# Shaping a minibinder against flagellar assembly factor FliW

The starting design is a 64-residue minibinder that rests its three helices against the flagellar assembly factor FliW from Paenibacillus. Every structure and every change in binding described here is computed rather than measured.

Target sequence: MVKQETLHFGEIEIQEDQIIHFPSGMPGFEDYSRFVLLHLDDEIPFSYLQSVDDGNISFIIANPFTFYPEYEFELSQIAKDELDIKSEEDVMVFGIITVHQQSGDGEITMNLLAPIVMNPKLRKAKQVVLHDTAYKTKHKLTVLQDEGNVREGEPSC

Starting binder: RIVRDGGRWRVRAEAEELSSPISREARLRRLKFLAKEFGIPIDDDEEDPEYIIRAIYRIFFKKQ

Predicted complex (target, then binder):
Amino acid sequence: MVKQETLHFGEIEIQEDQIIHFPSGMPGFEDYSRFVLLHLDDEIPFSYLQSVDDGNISFIIANPFTFYPEYEFELSQIAKDELDIKSEEDVMVFGIITVHQQSGDGEITMNLLAPIVMNPKLRKAKQVVLHDTAYKTKHKLTVLQDEGNVREGEPSC
Amino acid sequence: RIVRDGGRWRVRAEAEELSSPISREARLRRLKFLAKEFGIPIDDDEEDPEYIIRAIYRIFFKKQ
Repeated sequence: MVKQETLHFGEIEIQEDQIIHFPSGMPGFEDYSRFVLLHLDDEIPFSYLQSVDDGNISFIIANPFTFYPEYEFELSQIAKDELDIKSEEDVMVFGIITVHQQSGDGEITMNLLAPIVMNPKLRKAKQVVLHDTAYKTKHKLTVLQDEGNVREGEPSC
Repeated sequence: RIVRDGGRWRVRAEAEELSSPISREARLRRLKFLAKEFGIPIDDDEEDPEYIIRAIYRIFFKKQ
């Protein structure tokens, strides 16, 4: 068990068997290959993916099927081999969440172009860039987020 | 929601199994930080995780 100071969550205790390995790192973070998943609650679809290599690095992730029930993609054989995926039961999928503060109200988006794919039994994961898809890196998560709290009494506008 | 062998049910259960055990205090801290990231005002002394969960849920799923 190792204790690590984190920027946002204080000191956390990390057990070696909780570490999720990204053998190739993540795009833009290729040197960071070890992460832990910080659970929040079963009732919400969000978690944090916290770097073990740098306590200042974390990502908000979520179950993409909660927001986009028809989300689907094909995994390449290379990705299946790297993650030792033999069936759909060996797969977990997450989308990275970004909060955009440019307008003051913040836009919250999910990256559906490059999902995180994980084999949970082996604790191996990869951010996979999809090809031949209409999915983008910035998919808005909610209608309420763009104008919902401004248009009182109007549930959809 | 439909519980399936698909990623939705499996993602929720496996996410819990992948994480380290946490104290109630740590869980509350993580929920407050997520709310802050989303711009949801939560008092620093809030101690009810259900209140925070509902506040987060409401910004993404409007119910009347």

On the binder's first helix, L18 sits against target M92, M118, P120 and R123. The second helix lays F33, L34 and F38 along a largely hydrophobic surface that includes target F9, L40, F46 and Y48. From the third, F60 reaches target F46, F67, I108 and L141. All mutations are in the binder, and each trial builds on the running best, initially this design.

## Trial 1

How does the variant with R8->Q, L18->Y and I56->F bind compared with the starting design?

It is predicted to bind more weakly and is set aside. No reliable pose emerges, so its contacts are unknown. R8 has no steady contact to lose, whereas L18 lies among target M92, M118 and P120, and I56 meets target F46. An aromatic ring may be too bulky at either site.

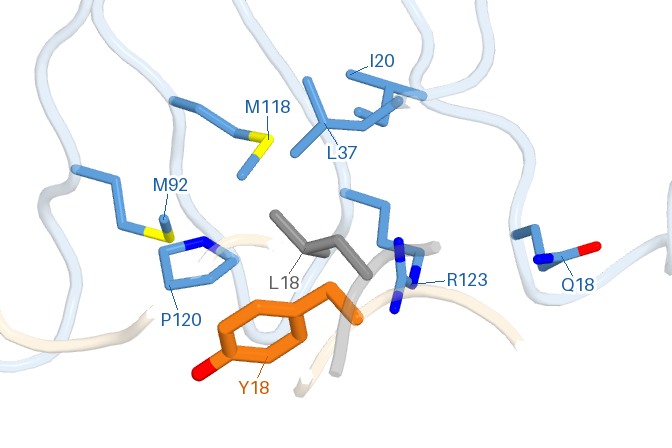
L18->Y near target M92, M118 and P120, with the old side chain gray, the new one orange and target residues blue. The close-ups each come from a single predicted structure, whose polar contacts are dashed; the text goes by what most predictions agree on, which may be fewer bonds.

## Trial 2

What do I2->V and F33->H do to binding?

They enhance predicted binding, and both enter the running best. V2 meets target L75 and V91, where I2 has no stable partner. H33 keeps the phenylalanine's neighbours, target H8, F9 and Y48, while offering a more polar ring. Either mutation could be responsible.

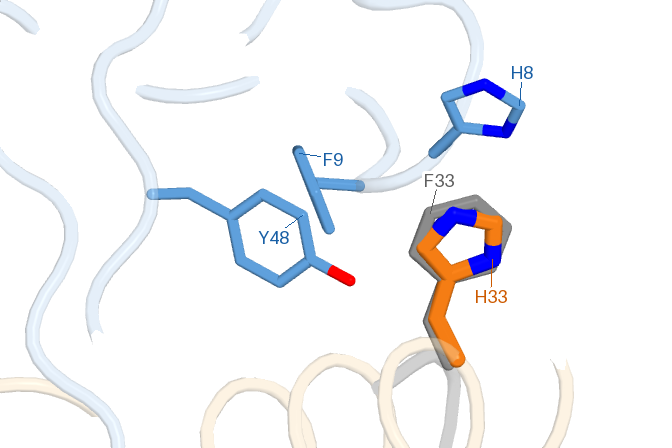
F33->H beside target H8, F9 and Y48.

## Trial 3

How does the variant with W9->A, R29->A and K62->G compare with the running best in affinity?

Its predicted affinity is a close match, and it is not adopted. Binder position 9 loses target F65, E88 and V91, position 29 loses its packing and hydrogen bond with target F9, and position 62 loses only a glancing contact. These side chains appear dispensable, although new packing elsewhere may compensate.

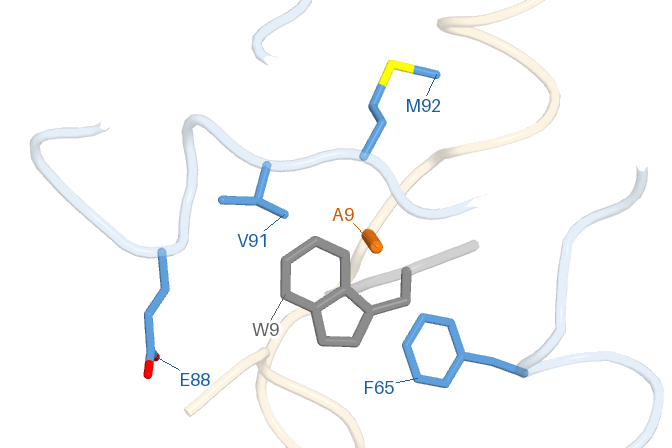
W9->A with target F65, E88 and V91.

## Trial 4

Is binding worse or better with V3->A, W9->E and E16->R?

Neither: predicted binding is about the same, so the running best stays. R16 turns a like-charge encounter with target D42 into a salt bridge, while E9 gives up the tryptophan's packing and position 3 remains marginal. The effects may cancel, or each may be small.

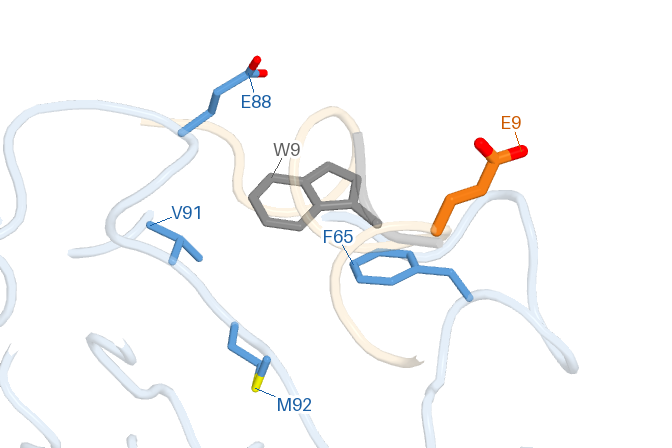
W9->E with target F65, E88 and V91.

## Trial 5

Is the combination of R8->L, L18->N and I59->G an upgrade?

No, it is a predicted downgrade and is dropped. The binder shifts, and N18 loses the leucine's hold on target M92, P120 and R123. G59 only grazes target T142, and position 8 still has no steady partner. A polar amide plausibly suits the hydrophobic site at position 18 poorly.

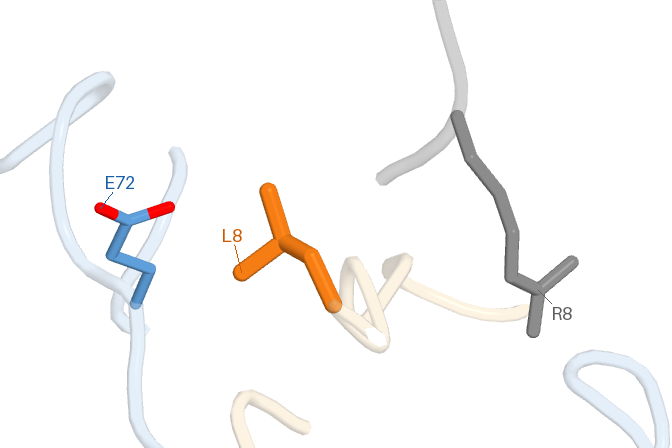
R8->L near target E72, with the old binder overlaid on the new pose.

## Trial 6

How does the variant with R1->Q, V11->R and I59->L bind compared with the running best?

It is predicted to bind more tightly and becomes the running best. The long R11 side chain settles against target N63, which valine hardly reaches. Q1 gives up packing with target E74, and L59 with target T142. That makes R11 a plausible contributor, though its effect is not isolated.

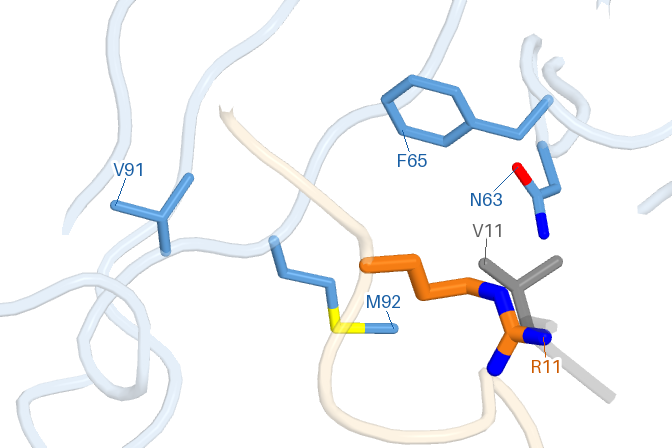
V11->R near target N63, F65 and M92, with the old binder overlaid on the new pose.

## Trial 7

What do L18->I, E37->Q and F38->Y do to binding?

They severely impair predicted binding and are discarded. The variant cannot be placed with confidence. In the running best, L18 meets target M92, M118 and P120, E37 meets target I60, and F38 meets target F46, V99 and I108. Isoleucine's different branching or tyrosine's hydroxyl could disturb this nonpolar packing.

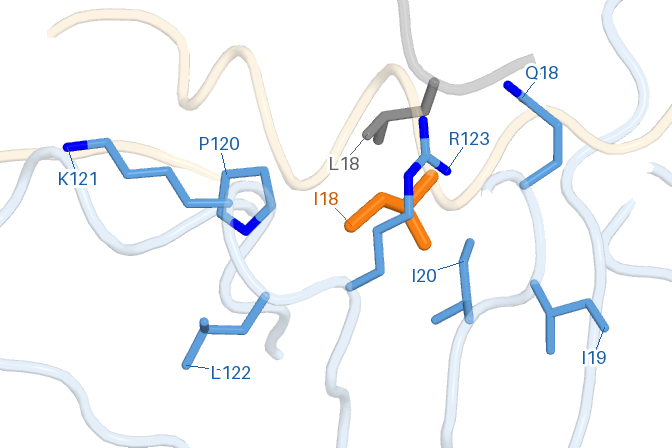
L18->I near target I20, P120 and R123, with the variant overlaid on the earlier pose.

## Trial 8

How does the variant with W9->I and L34->W compare with the running best in affinity?

Its predicted affinity falls far short, and neither mutation is kept. No dependable pose is found. W9, which touches target V91, is replaced without evident cost in trials 3 and 4, so suspicion falls on position 34. Leucine there fits among target L40, F46, Y48 and I60, where tryptophan probably lacks room.

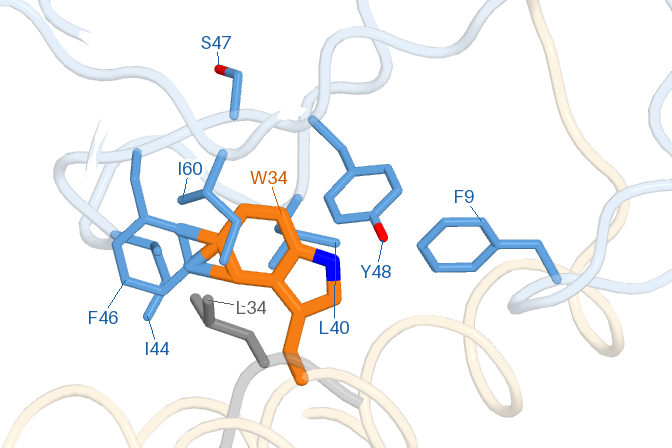
L34->W among target L40, F46, Y48 and I60.

## Trial 9

Is binding worse or better with R10->Q and R12->K?

Neither: computed binding is essentially unchanged, and the running best stands. Where R10 only brushes target F65, Q10 lies against target M92 and V93 and hydrogen-bonds to the latter's backbone. Position 12 stays out of steady contact. The added contacts bring no evident benefit.

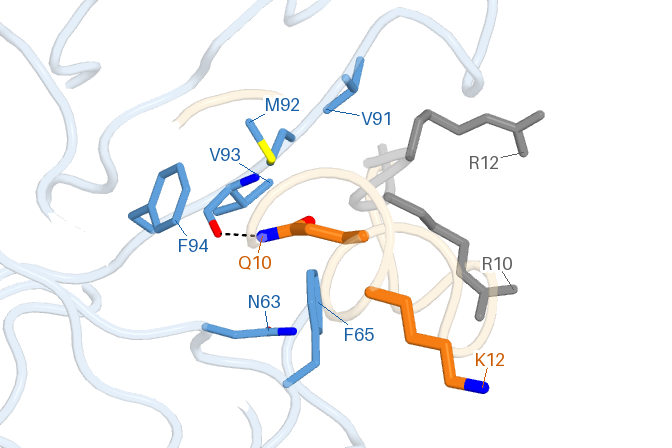
R10->Q and R12->K near target F65, M92 and V93, with the old binder overlaid on the new pose.

## Trial 10

Is the combination of W9->E, A15->M and R30->L an upgrade?

Yes, it is a predicted upgrade, and all three mutations carry forward. Alanine at position 15 scarcely reaches the target, but methionine extends across target L37, H39, M92 and F94. L30 loses the arginine's hydrogen bond to the backbone of target H39, keeps target F9, L38 and L40, and adds target Y48. E9 lets go of target V91.

Elsewhere, binder R4 gains a salt bridge to target E72, and binder R11 and S20 gain hydrogen bonds to the target backbone. Fuller hydrophobic packing is a reasonable explanation, though the shares of M15 and L30 cannot be separated.

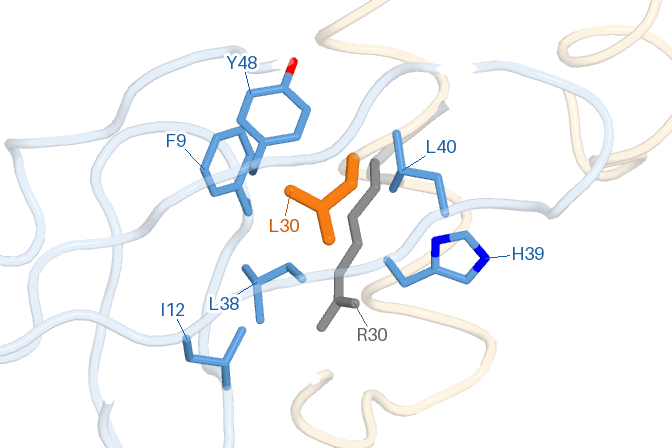
R30->L among target F9, L38, L40 and Y48.

## Trial 11

How does the variant with L18->V, L31->K and F38->M bind compared with the running best?

It is predicted to bind far more weakly and is rejected. The shorter V18 no longer reaches target I20 or L37, and M38 loses target I97 and V99. K31 stays against target L40 and adds a salt bridge to target D41. Thinner packing at two hydrophobic sites may outweigh that polar gain.

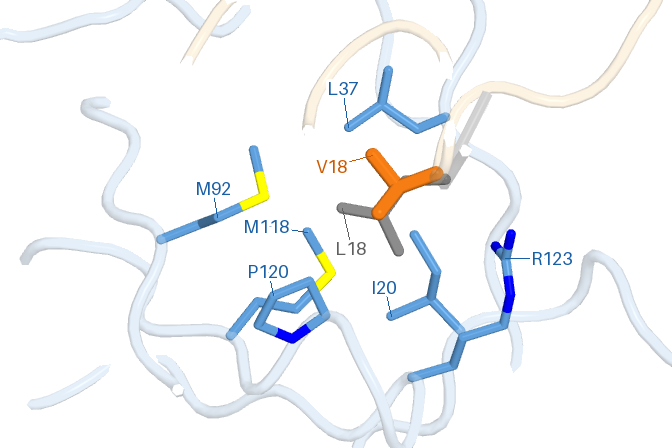
L18->V among target I20, L37, M92, M118 and P120.

## Trial 12

What do V3->A, S20->V and A55->L do to binding?

They leave predicted binding about the same and are not retained. A3 loses target V91, V20 adds target V36, and position 55 remains without a steady partner. The backbone hydrogen bonds from positions 3 and 20 to target F73 and L37 survive, which may explain the tolerance.

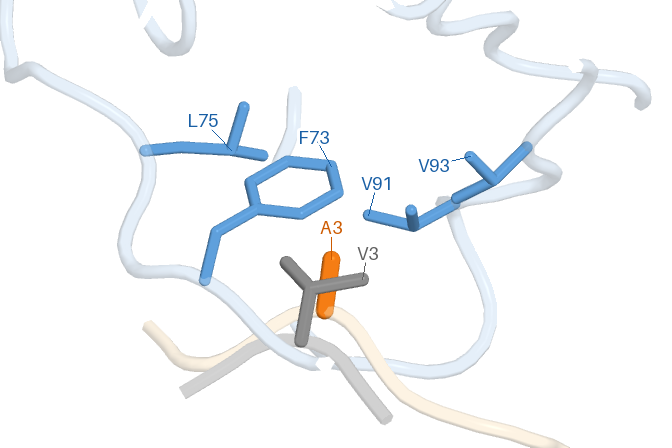
V3->A beside target F73, L75 and V91.

## Trial 13

How does the variant with V3->Y, E37->W and F38->Y compare with the running best in affinity?

It is predicted to fall short, so the running best holds. Y3 adds target L75 and E88, W37 adds target V99, and Y38 keeps the phenylalanine's partners. These contacts do not explain the loss, although burying a hydroxyl at position 38 could be costly.

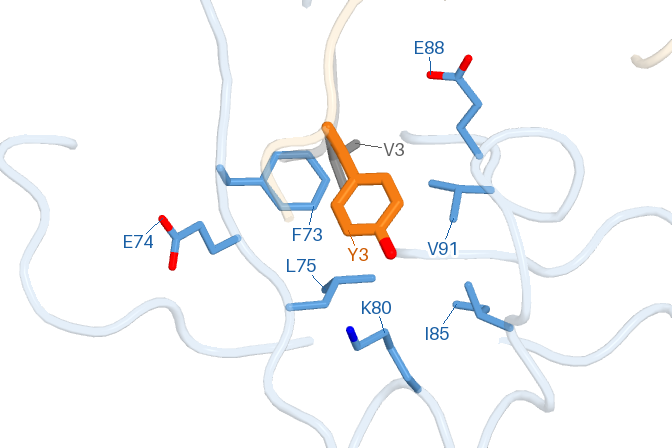
V3->Y beside target F73, L75, E88 and V91.

## Trial 14

Is binding worse or better with Q1->R, R27->I and L59->E?

Much worse, by prediction, and the mutations are left behind. There is no trustworthy pose to inspect. Isoleucine cannot reproduce R27's salt bridge to target D41 or its hydrogen bond to the backbone of target L40. Q1 and L59 make only light contact, though E59 could bring a charge near target I108 and V143.

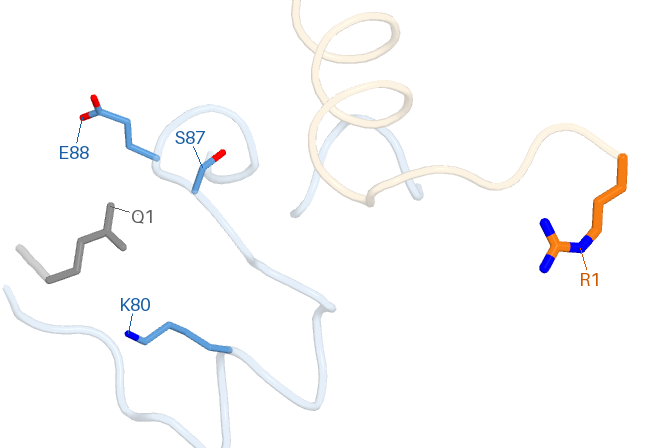
Q1->R near target K80, S87 and E88, with the variant overlaid on the earlier pose.

## Trial 15

Is the combination of D5->F, R10->L and R11->K an upgrade?

No, it is a computed downgrade and goes no further. F5 trades target F65 for the patch around target F73, and L10 gains target M92 and F94. However, K11 loses the arginine's contacts with target N63, M92 and V93, and binder V3 loses its backbone pairing with target F73. The new packing seems a poor substitute.

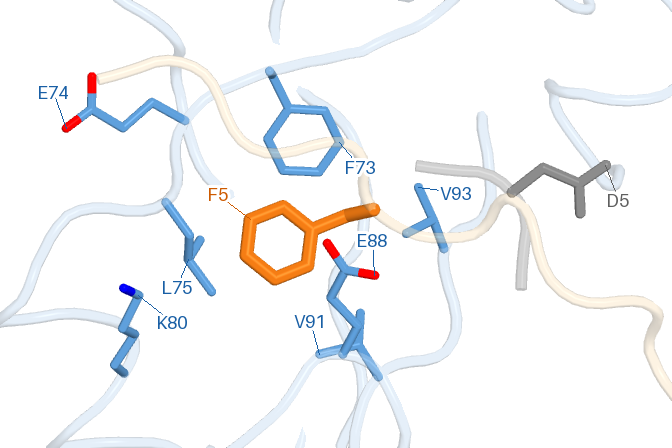
D5->F near target F73, L75, E88 and V91, with the old binder overlaid on the new pose.

## Trial 16

How does the variant with E14->K, M15->H and F60->M bind compared with the running best?

It is expected to bind more weakly and is not kept. K14 and H15 retain their predecessors' partners and add hydrogen bonds. M60 keeps target F46 but exchanges target F67, I108 and L141 for L144. The missing ring may be the cost, though binder R11 also loses its hydrogen bond to target V93.

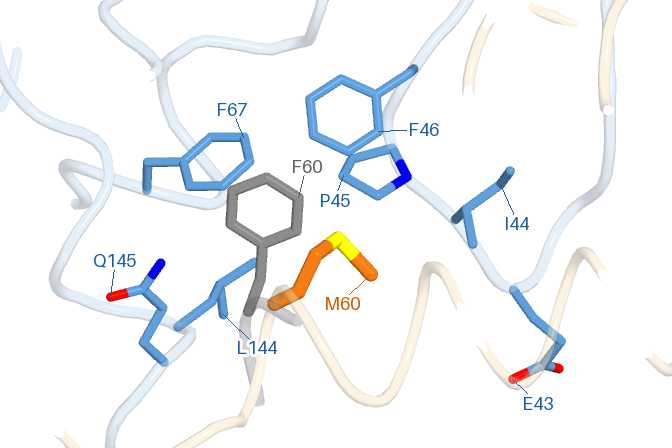
F60->M near target F46, F67 and L144.

## Trial 17

What do V3->A, D5->S and E14->R do to binding?

They leave modelled binding much as it is, and the running best remains. A3 loses target V91 but still pairs with the backbone of target F73, and S5 stays on target F65. R14 swaps packing against target P120 for hydrogen bonds to the backbone of target E89 and V91, apparently an even trade.

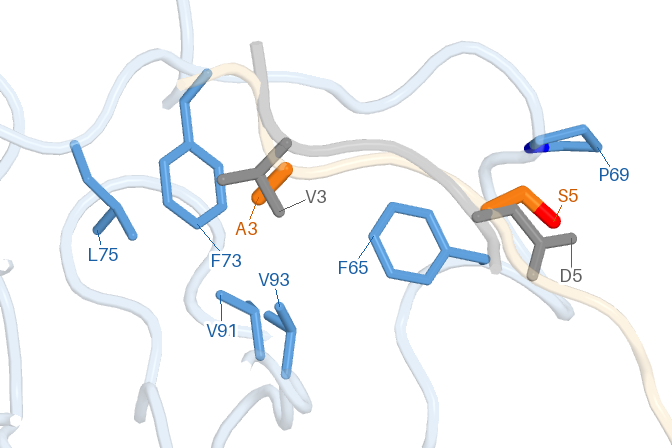
V3->A and D5->S beside target F65, F73 and V91.

## Trial 18

How does the variant with R4->Y, E17->G and F38->Y compare with the running best in affinity?

Its predicted affinity is lower, and it is set aside. Y4 gives up the salt bridge to target E72 and takes over binder V3's pairing with target F73. G17 and Y38 preserve the earlier contacts, but glycine may loosen the first helix, and tyrosine again brings a hydroxyl to a nonpolar site.

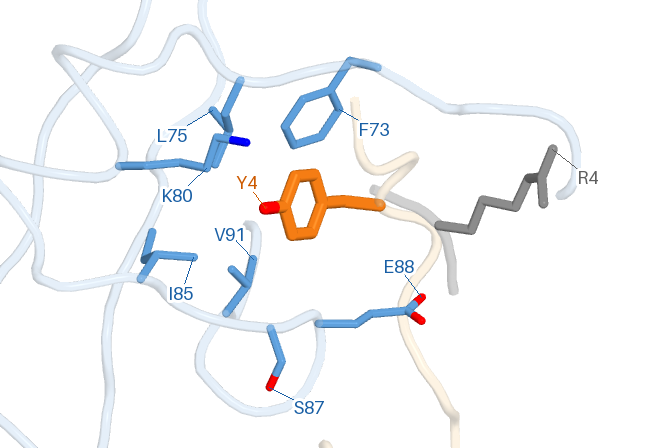
R4->Y beside target F73, L75, E88 and V91.

## Trial 19

Is binding worse or better with M15->H, I22->K and F60->Q?

Predicted binding is far worse, and the running best is unchanged. The variant finds no convincing placement. I22 only skims the target, but M15 covers target L37, H39, M92 and F94, and F60 covers target F46, F67, I108 and L141. Making both polar probably weakens two separate hydrophobic patches at once.

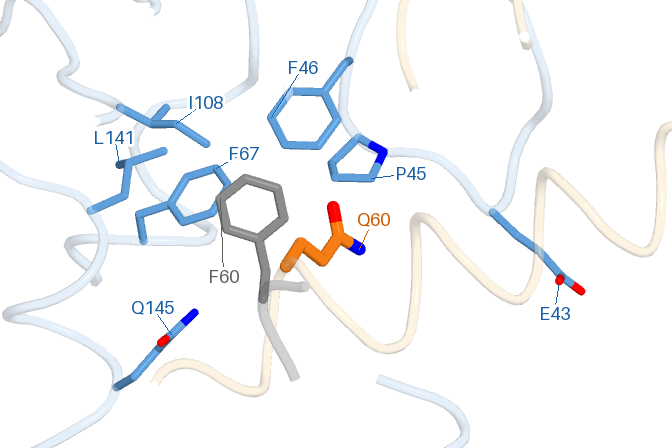
F60->Q near target F46, F67, I108 and L141.

## The final design

The best design overall comes from trial 10 and is predicted to bind far better than the start, with a confidently modelled interface. It carries R1->Q, I2->V, W9->E, V11->R, A15->M, R30->L, F33->H and I59->L.

Final binder: QVVRDGGRERRRAEMEELSSPISREARLRLLKHLAKEFGIPIDDDEEDPEYIIRAIYRLFFKKQ

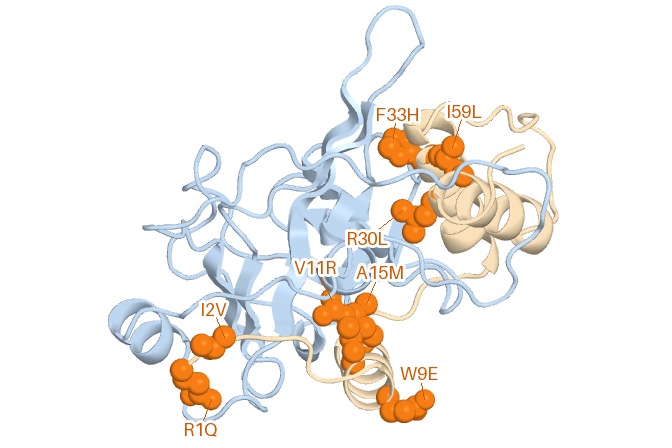
The whole final complex, with the target pale blue, the binder pale orange and side chains that differ from the start as orange spheres.

## What FliW wants from a binder

The predictions favor well-fitted hydrophobic side chains on all three helices, although mutations come in groups, so each position's role is an inference. On the first helix, they favor L18 and M15 against the patch around target L37 and M92. On the second, they favor L30 and L34 beside target Y48, and F38 against target F46, I97, V99 and I108. On the third, they favor an aromatic F60 by target F46 and F67.

Around this core, the favored polar residues are binder R11, bonded to the backbone of target V93, binder R27, paired with target D41, and binder H33, bonded to target Y48. Binder positions 3 and 20 pair with the target through their backbones and accept other small side chains, while position 9 needs no aromatic ring.

The predictions argue against replacing binder L18 or F38, since every variant that does so fares worse, even with a similar residue. They also disfavor a bulky ring at position 34, loss of the ring at 60, and polar replacements at 15 and 60. Extra salt bridges or hydrogen bonds do not appear to repay lost hydrophobic packing.